# Designing a minibinder for UPF0235 protein DGWBC_1229

The target is UPF0235 protein DGWBC_1229 from Dehalococcoidia, or possibly one domain of it.

Target sequence: MDRTIIAIRIQPGSAQTIVAGRYGDAIKIKVSAAPERGKANAALIAFLSQQLGVSKDAIDILRGHTSRNKTIAIEGVEEAEVIKRLLRED

Starting binder sequence: SPLEREIRRLERRIRRLARRIFRANARIDALELREDDGRARRRLRRVDARQDRLYAAYMAAFARLKAVEAELAQ

This is the structural model for those sequences.
Amino acid sequence: MDRTIIAIRIQPGSAQTIVAGRYGDAIKIKVSAAPERGKANAALIAFLSQQLGVSKDAIDILRGHTSRNKTIAIEGVEEAEVIKRLLRED
Amino acid sequence: SPLEREIRRLERRIRRLARRIFRANARIDALELREDDGRARRRLRRVDARQDRLYAAYMAAFARLKAVEAELAQ
């Protein structure tokens, strides 16, 4: 099965975890976890799992583990549905 | 030991960088509420660019800390 590939830009250490809209070709997500010890990445995966209704195992960070700019692969949802759920665009 | 002293220095630097990232977040959030103001937009670009540098510095310091910790454990 093909995976949906999306670009995410994070703002770690924020007051709360929310989608902040588009940032160029990426979706900007504010993450409340501190940047250290991979906590921001784990928080991002948990957030996406909850918002998209997929298992955390379905979400993989392909690139950008140590960068604010990340390439994310997601199994079990189509790109249009990802955009709809994260950006609430109907 | 020299390695233990370096670990302590890196831990302090990491804490300072984390605090700076947190402070930059508050400023970014405030500036985003004023995106239609040209001065706010210019300031936002500068603060966001600074956060990219802070994050890169943080990740580099963290990587160095892990390397020194691994060396000490040998």
């Amino acid at each position: 099965m093909d995976r949906t590939i999306i670009a995410i830009r994070i703002q770690p250490g924020s007051a709360q975890t929310i989608v902040a809209g588009r940032y160029g070709d990426a979706i900007k997500i504010k993450v409340s976890a501190a940047p250290e010890r991979g906590k921001a990445n784990a928080a991002l995966i948990a957030f996406l799992s909850q918002q998209l209704g997929v298992s955390k195992d379905a979400i993989d960070i392909l690139r950008g583990h140590t960068s604010r700019n990340k390439t994310i692969a997601i199994e079990g949802v189509e790109e249009a549905e990802v955009i709809k759920r994260l950006l609430r665009e109907d | 030991s020299p390695l233990e002293r370096e670990i302590r220095r890196l831990e302090r630097r990491i804490r300072r960088l984390a605090r700076r990232i947190f402070r930059a977040n508050a400023r970014i959030d405030a500036l985003e509420l004023r995106e239609d103001d040209g001065r706010a937009r210019r300031r936002l670009r500068r603060v966001d660019a600074r956060q990219d540098r802070l994050y890169a510095a943080y990740m580099a310091a963290f990587a160095r800390l892990k390397a020194v910790e691994a060396e000490l454990a040998q």

All structures and binding outcomes here are computer predictions, not measurements, with designs judged by how a model rates their interfaces.

## Mutant 1

Q: What does p.Phe62Tyr do in the binder's helix 2?

A: It scores level with the starting sequence, which remains the working design. Phe62 rests against target Arg37, and tyrosine also reaches Glu36. Binder Lys66 no longer sits near the like-charged Arg37, but binder Tyr55 loses target Thr66, so gains and losses may cancel.

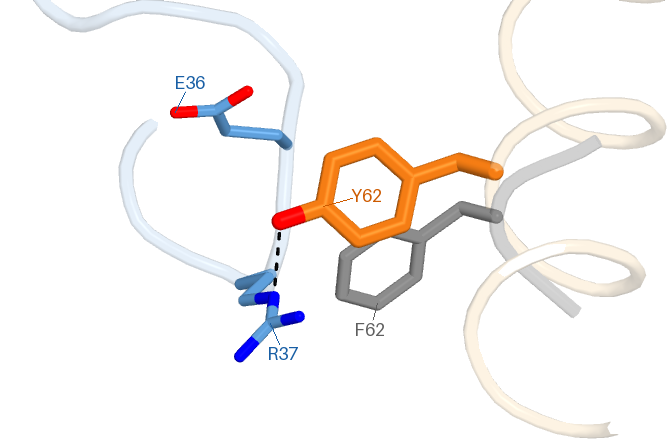
The p.Phe62Tyr swap, with the old side chain in gray, the new one in orange and target Glu36 and Arg37 in blue. Only one of the repeated predictions is pictured each time, with dashes for its possible hydrogen bonds; only those that persist from model to model count as bonds in the text.

## Mutant 2

Q: How does p.Gln51Phe, in helix 2, fare?

A: Predicted stability hardly changes, and the swap is not kept. The ring gives up glutamine's hydrogen bond to target Arg68 but still lies against it, adding contact with target Gln11 and Pro12. That packing may offset the missing bond and other losses, including binder Tyr55's contact with target Pro35.

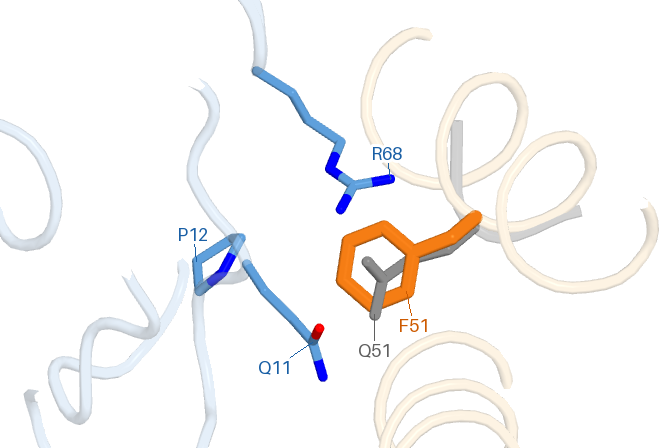
The p.Gln51Phe swap beside target Gln11, Pro12 and Arg68.

## Mutant 3

Q: What follows from p.Asp52Ala in helix 2?

A: The swap is predicted to destabilize the complex and is dropped. Asp52 forms salt bridges with target Arg9 and Arg68, which a methyl group cannot do. Their loss is the likely cause, although the mutant cannot be placed reliably on the target.

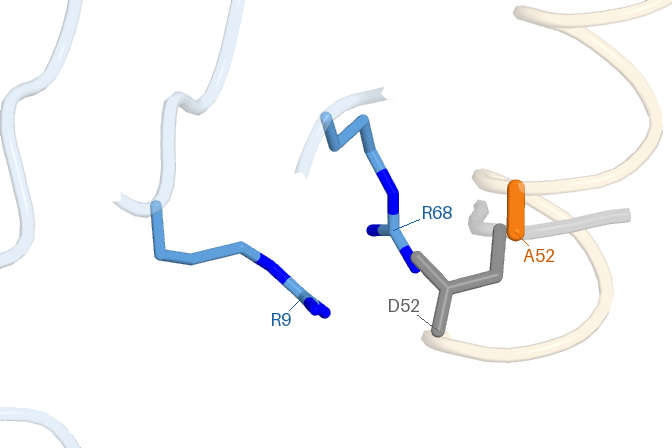
The p.Asp52Ala swap with target Arg9 and Arg68.

## Mutant 4

Q: What about p.Asp48Trp, one turn earlier?

A: It scores far below the working design, so Asp48 stays. This aspartate pairs with target Arg9 and Arg68 and hydrogen-bonds to target Tyr23. The mutant's binding geometry is uncertain, but tryptophan removes the charge and may crowd this polar site.

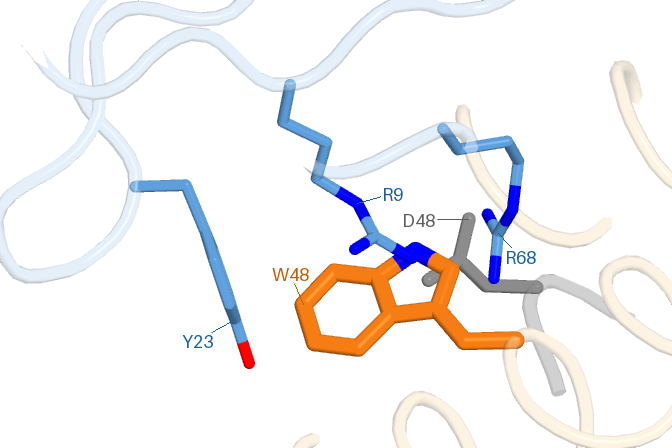
The p.Asp48Trp swap among target Arg9, Tyr23 and Arg68.

## Mutant 5

Q: How does the complex respond to p.Asn25Gln in helix 1?

A: The prediction is much the same, and Asn25 stays. Asparagine hydrogen-bonds to target Gln11 and the backbone of Pro12 and Gly13. The longer glutamine instead lies against target Gln11, Gly13 and Ser14, perhaps trading bonds for packing. Binder Glu32 replaces Asp29 in bonding to Gln11, and binder Gln51 loses its bond to target Arg68.

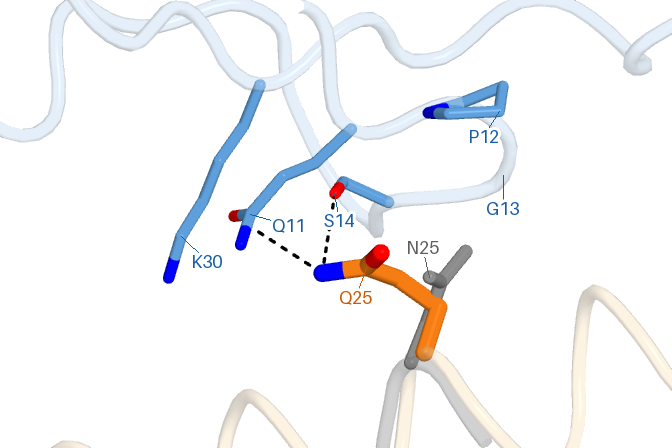
The p.Asn25Gln swap near target Gln11, Pro12, Gly13 and Ser14.

## Mutant 6

Q: What is the effect of p.Asp29Ala in helix 1?

A: The mutant roughly ties with the working design and is set aside. Alanine loses a hydrogen bond to target Gln11 and a salt bridge to target Lys30, while binder Arg45 gains contact with target Tyr23. Asp29 appears more dispensable than Asp52.

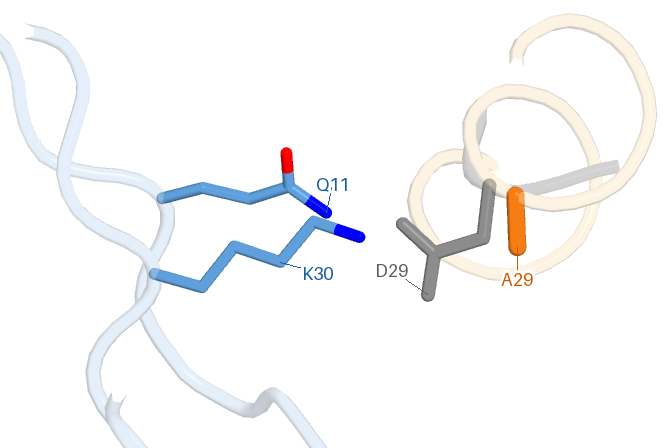
The p.Asp29Ala swap with target Gln11 and Lys30.

## Mutant 7

Q: Where does p.Tyr55Leu, in helix 2, rank?

A: It scores far below the working design and is discarded. Tyr55 nestles among target Pro12, Pro35, Thr66, Ser67 and Arg68. No dependable arrangement emerges for leucine, which probably cannot span these loops as a broad, flat ring does.

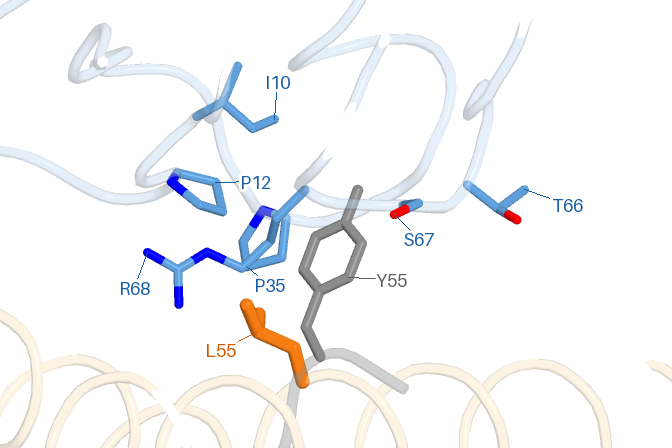
The p.Tyr55Leu swap amid target Ile10, Pro12, Pro35, Thr66, Ser67 and Arg68.

## Mutant 8

Q: What happens with p.Ile21Val in helix 1?

A: Predicted stability holds steady, and Ile21 remains. Isoleucine only grazes target Pro12 and Pro35, and the shorter valine grazes Pro12 alone, so there seems little packing to lose.

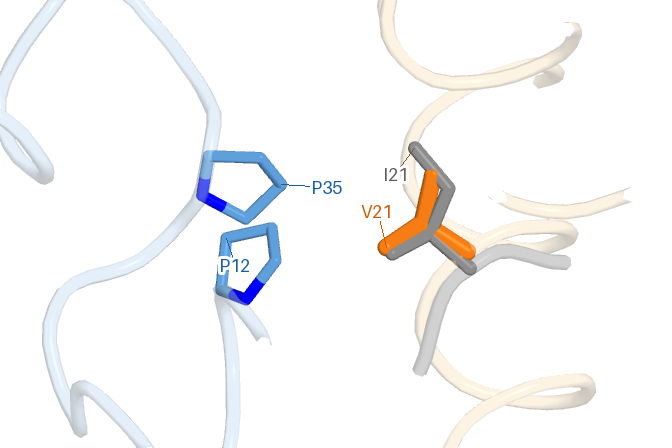
The p.Ile21Val swap near target Pro12 and Pro35.

## Mutant 9

Q: And p.Ile21Leu at the same position?

A: This too scores about level and is not adopted. Leucine keeps only the faint contact with target Pro35, and binder Tyr55 loses target Thr66. The position seems tolerant of different aliphatic shapes.

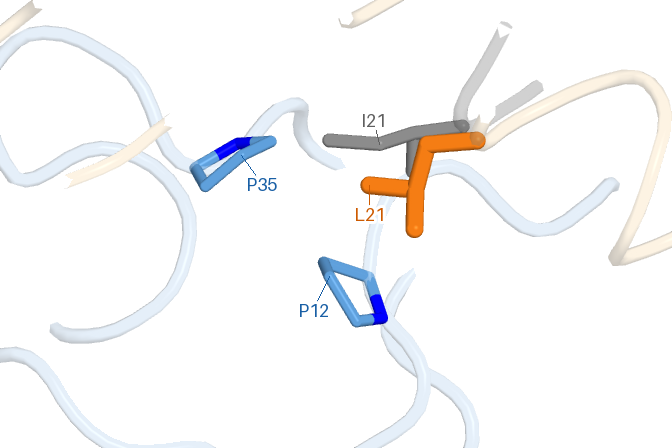
The p.Ile21Leu swap near target Pro12 and Pro35.

## Mutant 10

Q: What does p.Gln51Arg do in helix 2?

A: It is predicted to destabilize the complex greatly and is rejected. Gln51 touches and hydrogen-bonds to target Arg68. A second arginine there may bring repulsion and crowding, though the modelled placement is too uncertain to confirm this.

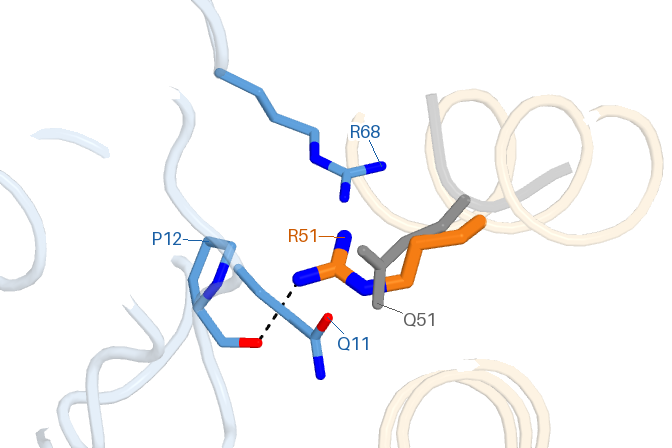
The p.Gln51Arg swap beside target Gln11, Pro12 and Arg68.

## Mutant 11

Q: How does p.Phe22Leu, in helix 1, fare?

A: It scores above the working design and takes its place. Phenylalanine merely brushes target Gly13, whereas leucine settles against it, perhaps fitting the exposed backbone more easily than a rigid ring. Binder Lys66 also ceases to sit near target Arg37, while binder Tyr55 loses target Pro35.

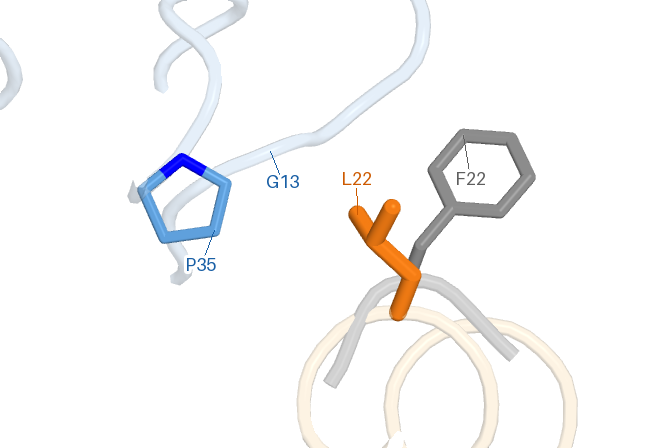
The p.Phe22Leu swap with target Gly13 and Pro35.

## Mutant 12

Q: With binder Leu22 in place, what does p.Phe62Tyr do?

A: Again the prediction scarcely moves, so Phe62 stays. Tyrosine keeps the contact with target Arg37 and adds a hydrogen bond to its backbone. That bond may only repay the cost of taking the hydroxyl out of water.

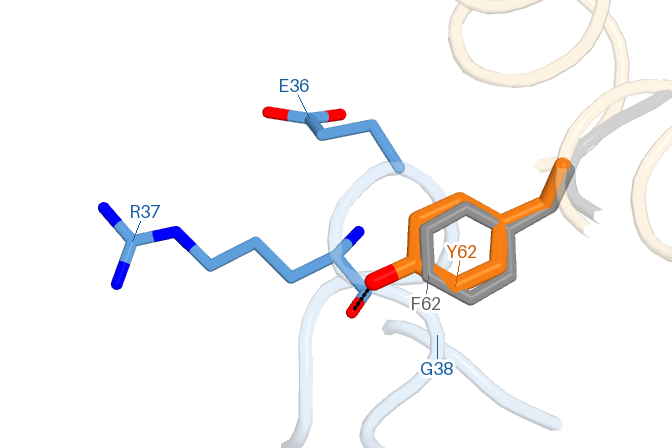
The p.Phe62Tyr swap beside target Glu36, Arg37 and Gly38.

## Mutant 13

Q: What comes of p.Asp52Tyr in helix 2?

A: A large destabilization is predicted, and the swap is dropped. Tyrosine cannot reproduce the salt bridges to target Arg9 and Arg68, and its bulk may add to the penalty. There is no trustworthy bound structure to check this against.

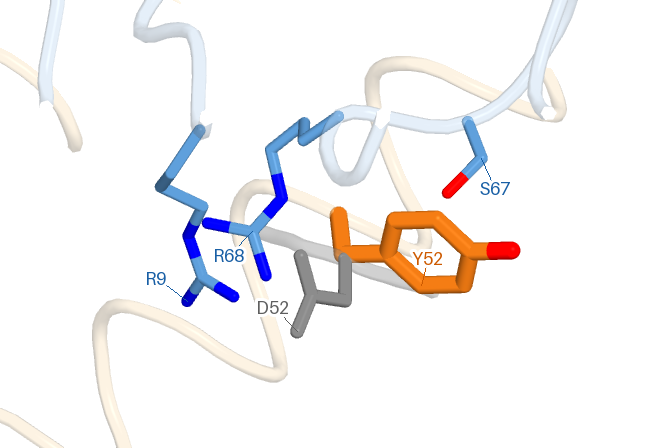
The p.Asp52Tyr swap with target Arg9, Ser67 and Arg68.

## Mutant 14

Q: What about p.Asn25Ser in helix 1?

A: The swap is predicted to stabilize the complex and joins the working design. Serine loses the bond to target Gly13, keeps the one to the Pro12 backbone and bonds to target Gln11 through its own backbone. Binder Ile28, Gln51 and Tyr55 gain packing against target Gln11, Pro12 and Ile10, respectively. This suggests that a smaller side chain lets both helices sit closer.

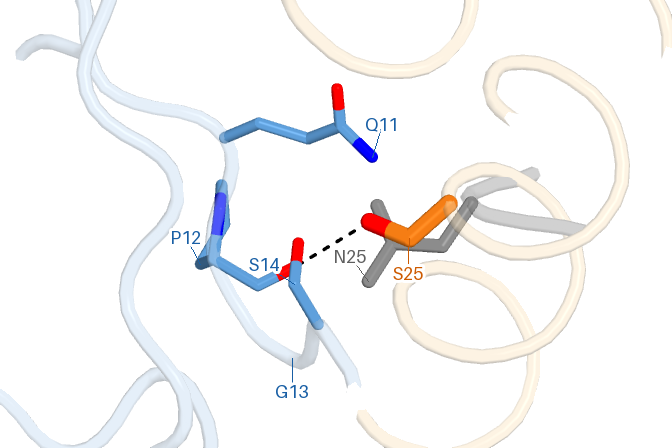
The p.Asn25Ser swap along target Gln11, Pro12, Gly13 and Ser14.

## Mutant 15

Q: Where does p.Leu22Arg, in helix 1, rank?

A: It scores above the working design and is carried forward. Like leucine, arginine lies against target Gly13, and it forms no salt bridge to the target. Binder Phe62 gains contact with target Gly38, but the contacts do not clearly explain the improvement.

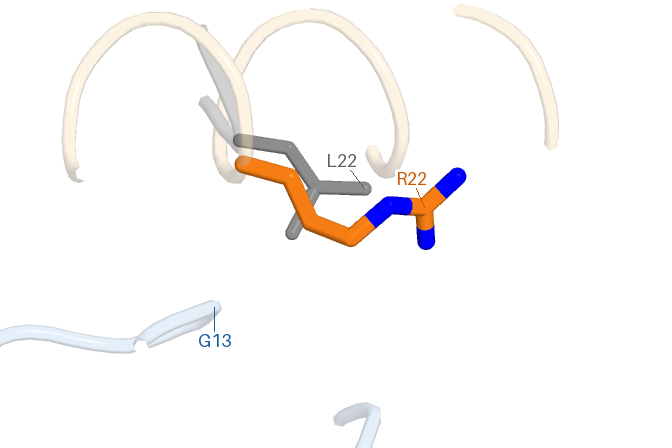
The p.Leu22Arg swap next to target Gly13.

## Mutant 16

Q: What is the effect of p.Gln51Asp in helix 2?

A: The mutant scores far below the working design and is discarded. Aspartate gains a salt bridge to target Arg68 but loses glutamine's packing and backbone hydrogen bond at target Pro12. Binder Phe62 also loses target Gly38. Reach may matter more than charge pairing here, and another acid beside binder Asp48 and Asp52 could add repulsion.

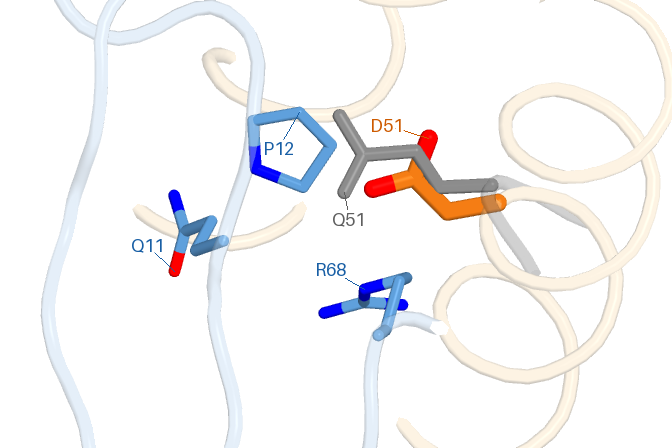
The p.Gln51Asp swap beside target Gln11, Pro12 and Arg68.

## Mutant 17

Q: How does the complex respond to p.Asp52His in helix 2?

A: Destabilization is predicted, so Asp52 stays. Histidine only skims target Ser67 and Arg68, and the salt bridges to Arg9 and Arg68 disappear. As with alanine and tyrosine, the missing negative charge is the likely reason.

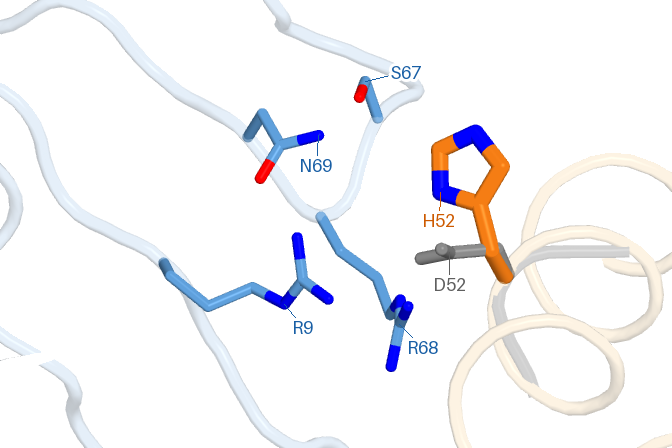
The p.Asp52His swap with target Arg9, Ser67, Arg68 and Asn69.

## What this target wants from a binder

The best design carries p.Phe22Arg, reached through leucine, and p.Asn25Ser. It scores far above the start, and its interface is modelled with confidence.

Final binder sequence: SPLEREIRRLERRIRRLARRIRRASARIDALELREDDGRARRRLRRVDARQDRLYAAYMAAFARLKAVEAELAQ

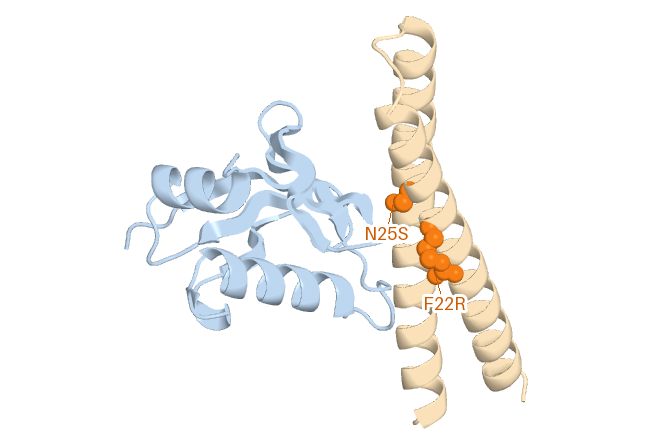
The final complex, with the target in pale blue, the binder in pale orange and the side chains that differ from the start as orange spheres.

On binder helix 2, the predictions favor aspartates at 48 and 52, facing target Arg9 and Arg68, and a broad aromatic residue, Tyr55, between the target's loops. Position 51 appears to need an uncharged side chain that reaches target Pro12: glutamine serves, and phenylalanine matches it in the starting design. Binder Tyr58 and Met59 also make contact but are untested.

On helix 1, the predictions favor small, polar Ser25 against target Gln11 and Pro12. At binder position 22, beside target Gly13, arginine ranks above leucine, and leucine above phenylalanine. Binder positions 21, 29 and 62 tolerate the swaps tried without benefiting from them.

The changes to avoid, by these predictions, are replacing Asp48 with a bulky neutral residue, removing the acid at 52, shrinking Tyr55 to leucine, and putting a charged arginine or aspartate at 51.